# Substitutions in a minibinder against an Rrf2 family regulator

The target, an Rrf2 family transcriptional regulator from Lactobacillales: MRQPAQLSDAIHILIYIAFIENPDELTSDVIAASVNTNPARVRKIMGQLKKAGLLISTRGKSEPKLAKLLNEISILDVYQAVNSTQTLLAIDSDVCAQCIVGESIQEIVEIKFADIQAVAQKRMASITLAEIMDDFIQLSSSRHPNNPELYEHMRG

The starting 93-residue binder: GRRHQKNQFKAQLALIKSAFAHYLRRLAAGRGDPAELLRKLRSVARSFEEEISSPGFQEVFRDDPDERAKQQRVLEEMQRLIAEYEREDRRRQ

In silico complex, binder last:
């Protein structure tokens, strides 16, 4: 099962916006380059994040801002904002109903998948963007020990 | 393509500019140790200079002298602001 790239792209977009204090630098082209995607996809994801109350923007300007503090945004919040299906695992509902197995197996599998989904969503709710930012800063410090000033201003 | 590579450099430069703006704002507001903030501003300006002087940047923007000149002017303004505050810090001592 392919992981939805939309979730990781959305997290990346939010972290990037949190870093930038000069809103003139927050064009969809620049954000798209950071994510390595196209500007239209960035605009779509940002629209979903805004509808979910995670981003706000000023009318007539390309000046997106986070609507909440990083410790108030969980991976679950972002997942729900950008995942139109709201489930990680899909059921094949187009099976042979005349077969004893095809008649019933998808109902059982669906129950098991619902349990997995519930556990996954509980874990997603426990991970905040502040935690992700802190881990990013720690990793970046270890990889680039000579340039801490570029990112340490984001430490809480 | 080349446009994508240019935008990748612009994304990195935006992060460096944002760090510079952060420390400059604190220095201008009198928040924190001026000597420490000036050291951080010098380090960030050096990172900006290294980025725009890099072979990758020079090659990618080879056909865009206006953009190279624009980024050079940003660096010069960073350096001018640092010098201005260094002079002010000396007056207070």
């Amino acid at each position: 099962m392919r992981q939805p790239a939309q979730l990781s792209d959305a997290i990346h977009i939010l972290i990037y916006i949190a870093f930038i204090e000069n809103p003139d630098e927050l064009t969809s082209d620049v954000i798209a380059a950071s994510v390595n995607t196209n500007p239209a996809r960035v605009r779509k994801i940002m629209g979903q994040l805004k509808k979910a109350g995670l981003l706000i923007s000023t009318r007539g300007k390309s000046e997106p801002k986070l609507a909440k503090l990083l410790n108030e945004i969980s991976i679950l919040d972002v997942y729900q904002a950008v995942n139109s299906t709201q489930t990680l695992l899909a059921i094949d509902s187009d099976v042979c109903a005349q077969c004893i197995v095809g008649e019933s197996i998808q109902e059982i599998v669906e129950i098991k998948f619902a349990d997995i989904q519930a556990v996954a969503q509980k874990r997603m709710a426990s991970i905040t963007l502040a935690e992700i930012m802190d881990d990013f800063i720690q990793l970046s410090s270890s990889r680039h020990p000579n340039n801490p000033e570029l990112y340490e201003h984001m430490r809480g | 393509g080349r446009r994508h590579q240019k935008n990748q450099f612009k994304a990195q430069l935006a992060l460096i500019k944002s760090a510079f703006a952060h420390y400059l704002r604190r220095l201008a507001a009198g928040r924190g140790d001026p000597a420490e903030l000036l050291r951080k501003l010098r380090s960030v300006a050096r990172s900006f200079e290294e980025e725009i002087s890099s072979p990758g940047f020079q090659e990618v923007f080879r056909d865009d002298p206006d953009e190279r000149a624009k980024q050079q002017r940003v660096l010069e303004e960073m350096q001018r602001l640092i010098a201005e505050y260094e002079r002010e810090d000396r007056r207070r001592q």

The site spans the target's helical Y16 and F19, the loop after them, the stretch from D29 to N36, and a patch around L150. Every structure and binding outcome here comes from modelling rather than measurement. Each mutant is compared with the reference, the best design so far.

## N7->F

Binder N7, in helix 1, lies against target D29. What does phenylalanine do here?

It is predicted to weaken binding, and no reliable pose emerges. A large nonpolar ring may be a poor neighbour for the carboxylate.

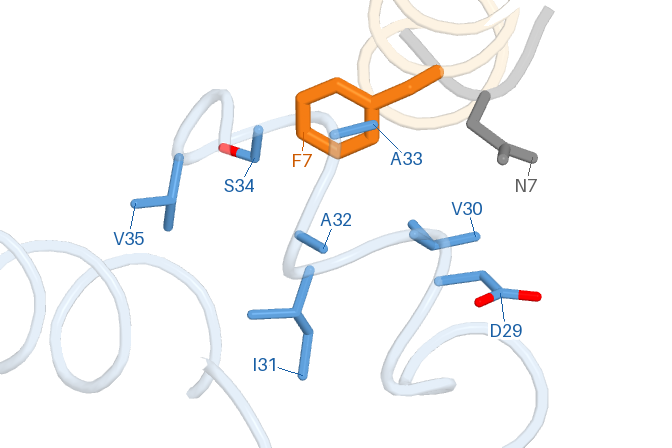
N7->F overlaid on the reference pose near target D29 and V30, with the old side chain gray, the new one orange and target residues blue. In every panel, a dashed line is a polar contact in that particular model; only those that persist from model to model count as bonds in the text.

## Y23->A

Binder Y23 touches target E149 and H153 and hydrogen-bonds to the E149 backbone. How does alanine compare?

The substitution is predicted to be damaging. The pose is uncertain, but alanine can supply neither the ring's surface nor its hydroxyl.

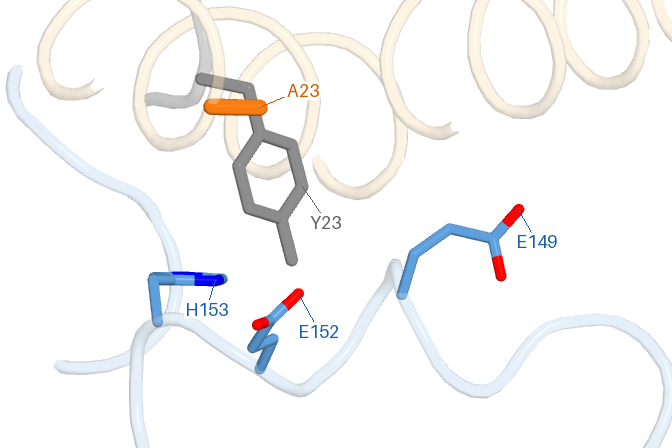
Y23->A beside target E149, E152 and H153.

## A11->R

Binder A11 rests on target Y16 and forms a backbone hydrogen bond to it. What happens with arginine?

Predicted binding weakens, leaving no dependable pose. So close an approach probably leaves little room for a long side chain.

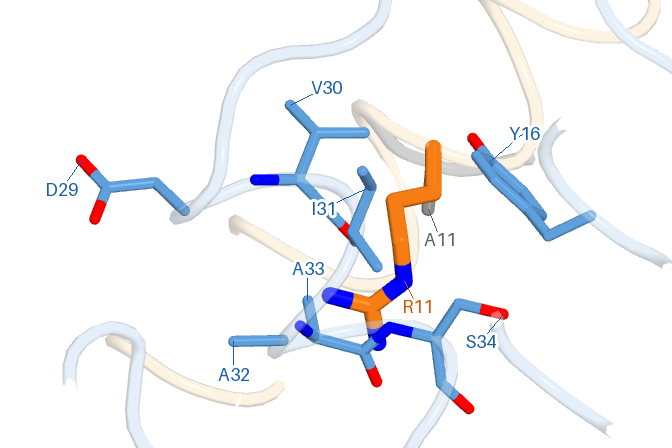
A11->R overlaid on the reference pose near target Y16 and V30.

## L15->I

Binder L15 sits against target Y16, F19 and I20. Does moving its branch point matter?

Isoleucine is predicted to be advantageous, and this mutant becomes the reference. It meets the same three residues, while binder R3 loses its salt bridge to target D29 and binder A14 leaves target E25. These contacts do not explain the gain.

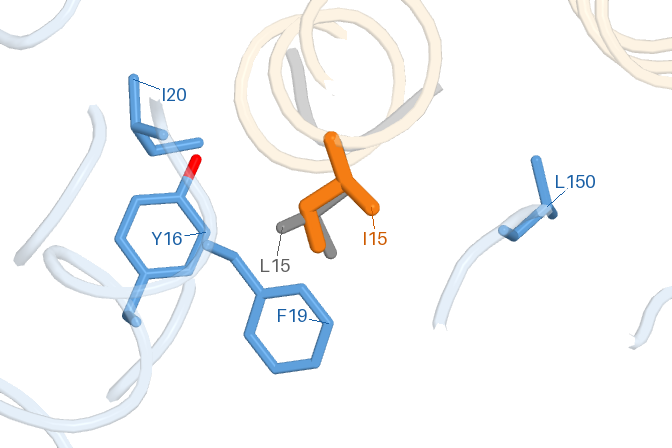
L15->I among target Y16, F19, I20 and L150.

## Q8->R

Binder Q8 only grazes target A33. How does arginine fare?

It is predicted to be tolerated, without displacing the reference. R8 contacts target A33 and hydrogen-bonds to N36, and binder R3 regains its salt bridge. Extra polar contacts need not pay, perhaps because water competes for them.

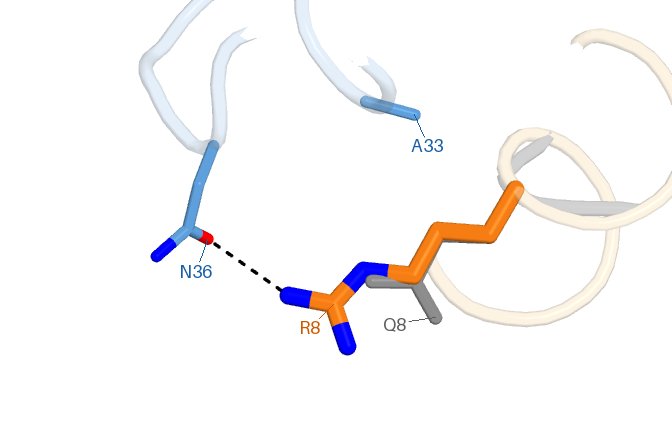
Q8->R beside target A33 and N36.

## A11->G

What if binder A11, lying against target Y16, loses its methyl group?

Glycine is predicted to weaken binding and gives no trustworthy pose. With arginine also unfavourable, alanine seems to balance compactness with packing and helix stability.

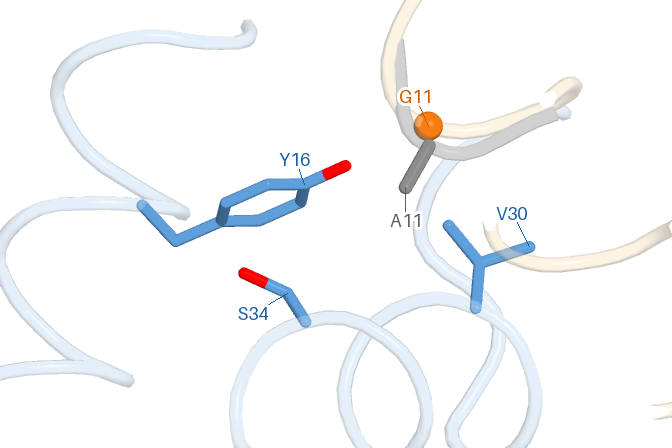
A11->G near target Y16, V30 and S34.

## A19->V

Binder A19 contacts target L150. What comes of a larger hydrophobic side chain?

The prediction is that valine is damaging. Its complex is not placed with confidence; the branched side chain may crowd L150 or strain the helix.

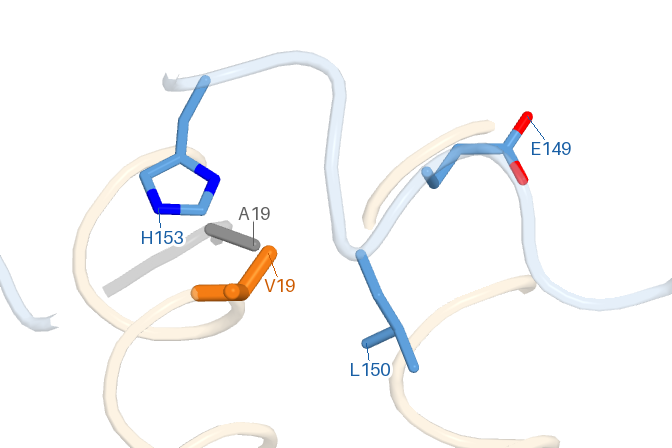
A19->V near target E149, L150 and H153.

## N7->K

Binder N7 neighbours the acidic target D29. What does a positive charge do?

Lysine is predicted to be severely damaging, with no reliable pose to support a salt bridge. Since phenylalanine also loses, the position may need a short polar side chain.

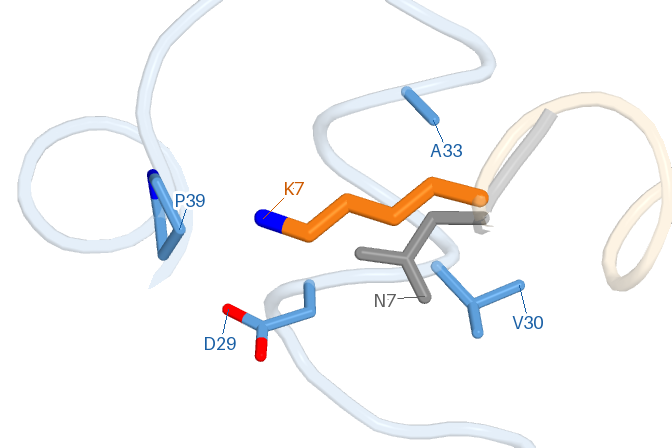
N7->K overlaid on the reference pose near target D29, V30 and A33.

## A19->H

How does histidine compare with binder A19 against target L150?

Predicted binding weakens sharply, and the pose is unresolved. As with valine, lack of room is a plausible cause, here compounded by polarity.

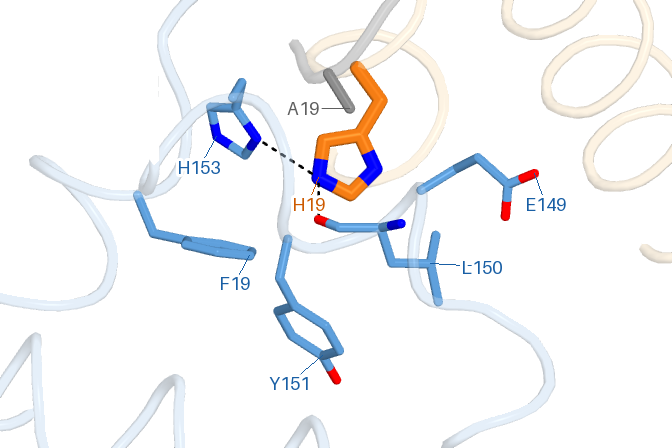
A19->H near target F19, L150 and H153.

## A19->E

What about glutamate where binder A19 meets target L150?

This is predicted to be highly damaging, again without a credible pose. All three replacements are larger than alanine, and this one may also put a charge against leucine, near the acidic target E149.

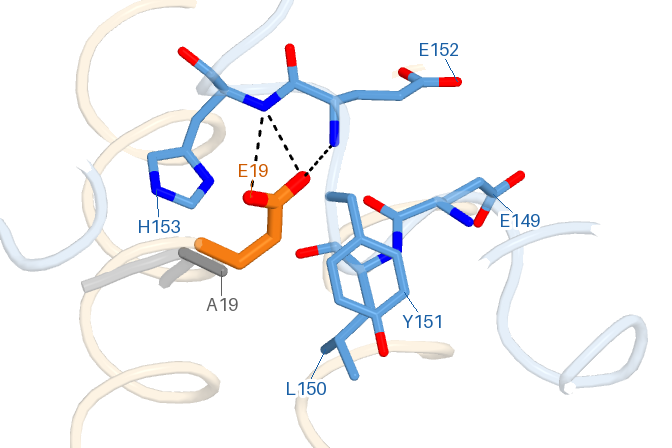
A19->E near target E149, L150 and E152.

## Q8->L

Binder Q8 brushes target A33. What does a nonpolar replacement do?

Leucine is predicted to be tolerated, and the reference stays. L8 rests on A33; at target E21, binder S18 gains a contact and binder H22 loses a hydrogen bond. With arginine equally neutral, position 8 appears peripheral.

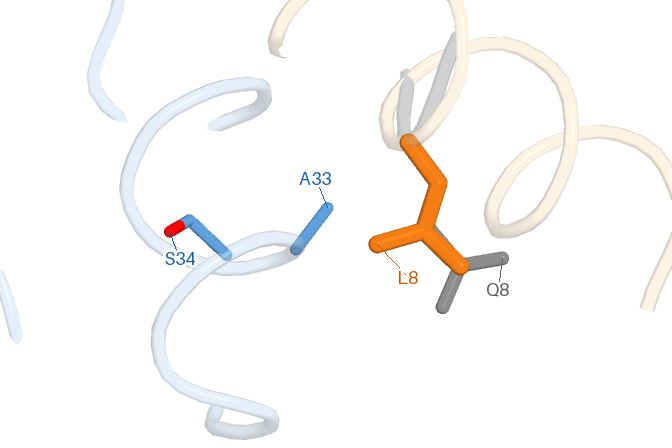
Q8->L beside target A33 and S34.

## A14->G

Binder A14 makes only faint contact with target Y16 and I20. What follows from trimming it to glycine?

The mutant is predicted to bind more weakly, and its pose is unreliable. Glycine may loosen the helix as well as remove a little packing surface.

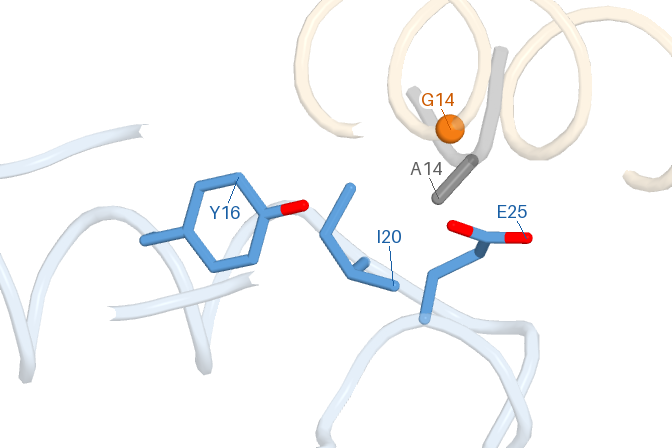
A14->G near target Y16, I20 and E25.

## H4->F

Binder H4, early in helix 1, touches target A33. How does phenylalanine perform?

It is predicted to strengthen binding and joins I15 in the reference. F4 covers both A33 and N36, suggesting that a larger, less polar ring suits this surface. Binder N7 also reaches target V30, and the binder's R3 and A14 recover their contacts with target D29 and E25, although binder H22 loses its hydrogen bond to target E21.

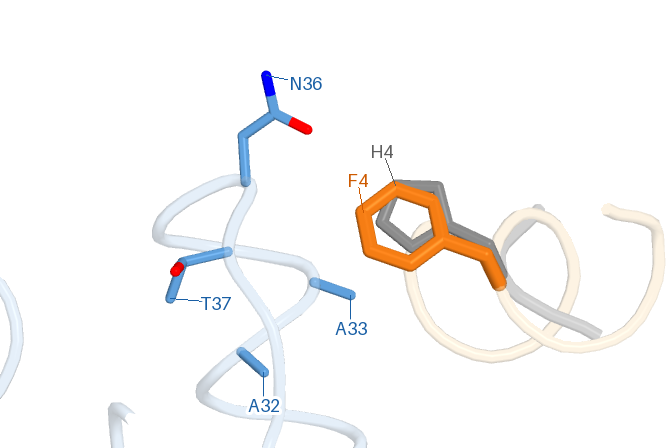
H4->F beside target A32, A33, N36 and T37.

## A14->L

Binder A14 now lies against target E25. What happens when it becomes leucine?

A large gain in binding is predicted, making this the new reference. L14 keeps E25 and reaches target L26. Binder I15 gains contact with target F19 and binder K70 forms a salt bridge with E25, while binder A19 loses touch with target L150. The order glycine, alanine, leucine suggests a space that rewards hydrophobic filling.

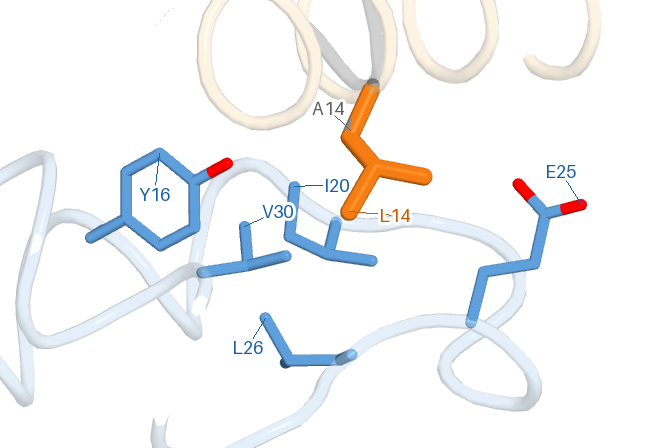
A14->L among target Y16, I20, E25, L26 and V30.

## H22->F

Binder H22 leans on target H153. What does phenylalanine change?

The swap is predicted to be tolerated and is not carried forward. F22 touches target E21 as well as H153. Binder L14 gains target I20 and binder S47 hydrogen-bonds to target N147, but binder Y23 loses a hydrogen bond to target E152. These shifts may cancel.

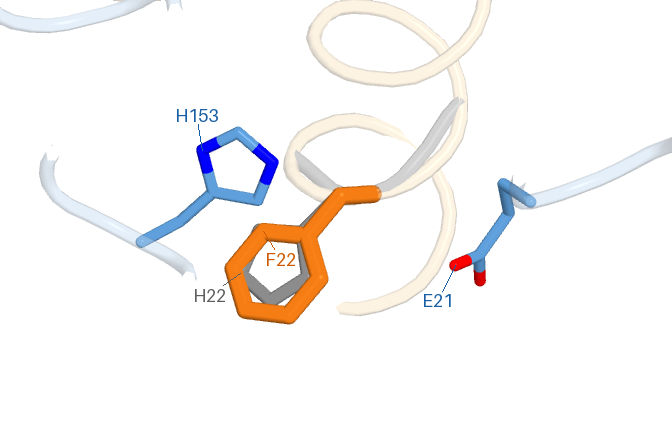
H22->F beside target E21 and H153.

## What the predictions favor

The best design carries H4->F + A14->L + L15->I. It has a confidently modelled interface and is predicted to bind far more strongly than the starting design.

Its sequence: GRRFQKNQFKAQLLIIKSAFAHYLRRLAAGRGDPAELLRKLRSVARSFEEEISSPGFQEVFRDDPDERAKQQRVLEEMQRLIAEYEREDRRRQ

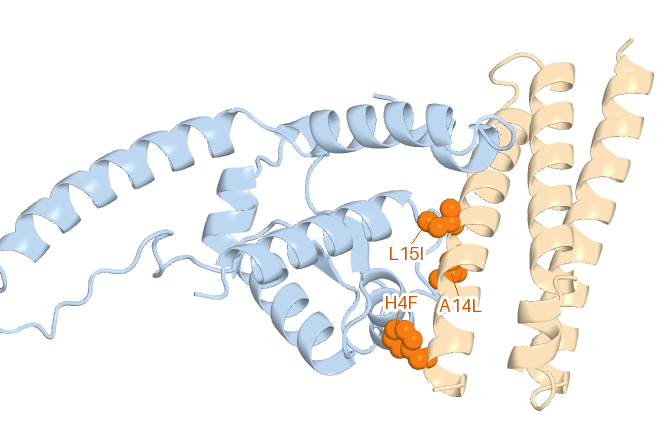
The final complex, target pale blue and binder pale orange, with side chains that differ from the start as orange spheres.

Binder helix 1 carries most of the interface. The predictions favor phenylalanine at 4 over target A33 and N36, isoleucine at 15 against target Y16 and F19, and especially leucine at 14 reaching target L26. They also favor keeping the binder's short polar N7, small A11 and A19, and aromatic Y23. Positions 8 and 22 accept the alternatives tried.

The binder's K17, R25, K40 and K70 pair with target glutamates, and its I16, V44 and S47 cover target L150, though these positions are untested. The models argue against glycine at 11 or 14, larger side chains at 7, 11 or 19, and stripping the ring from 23. A nearby target acid is not reason enough to add a positive charge.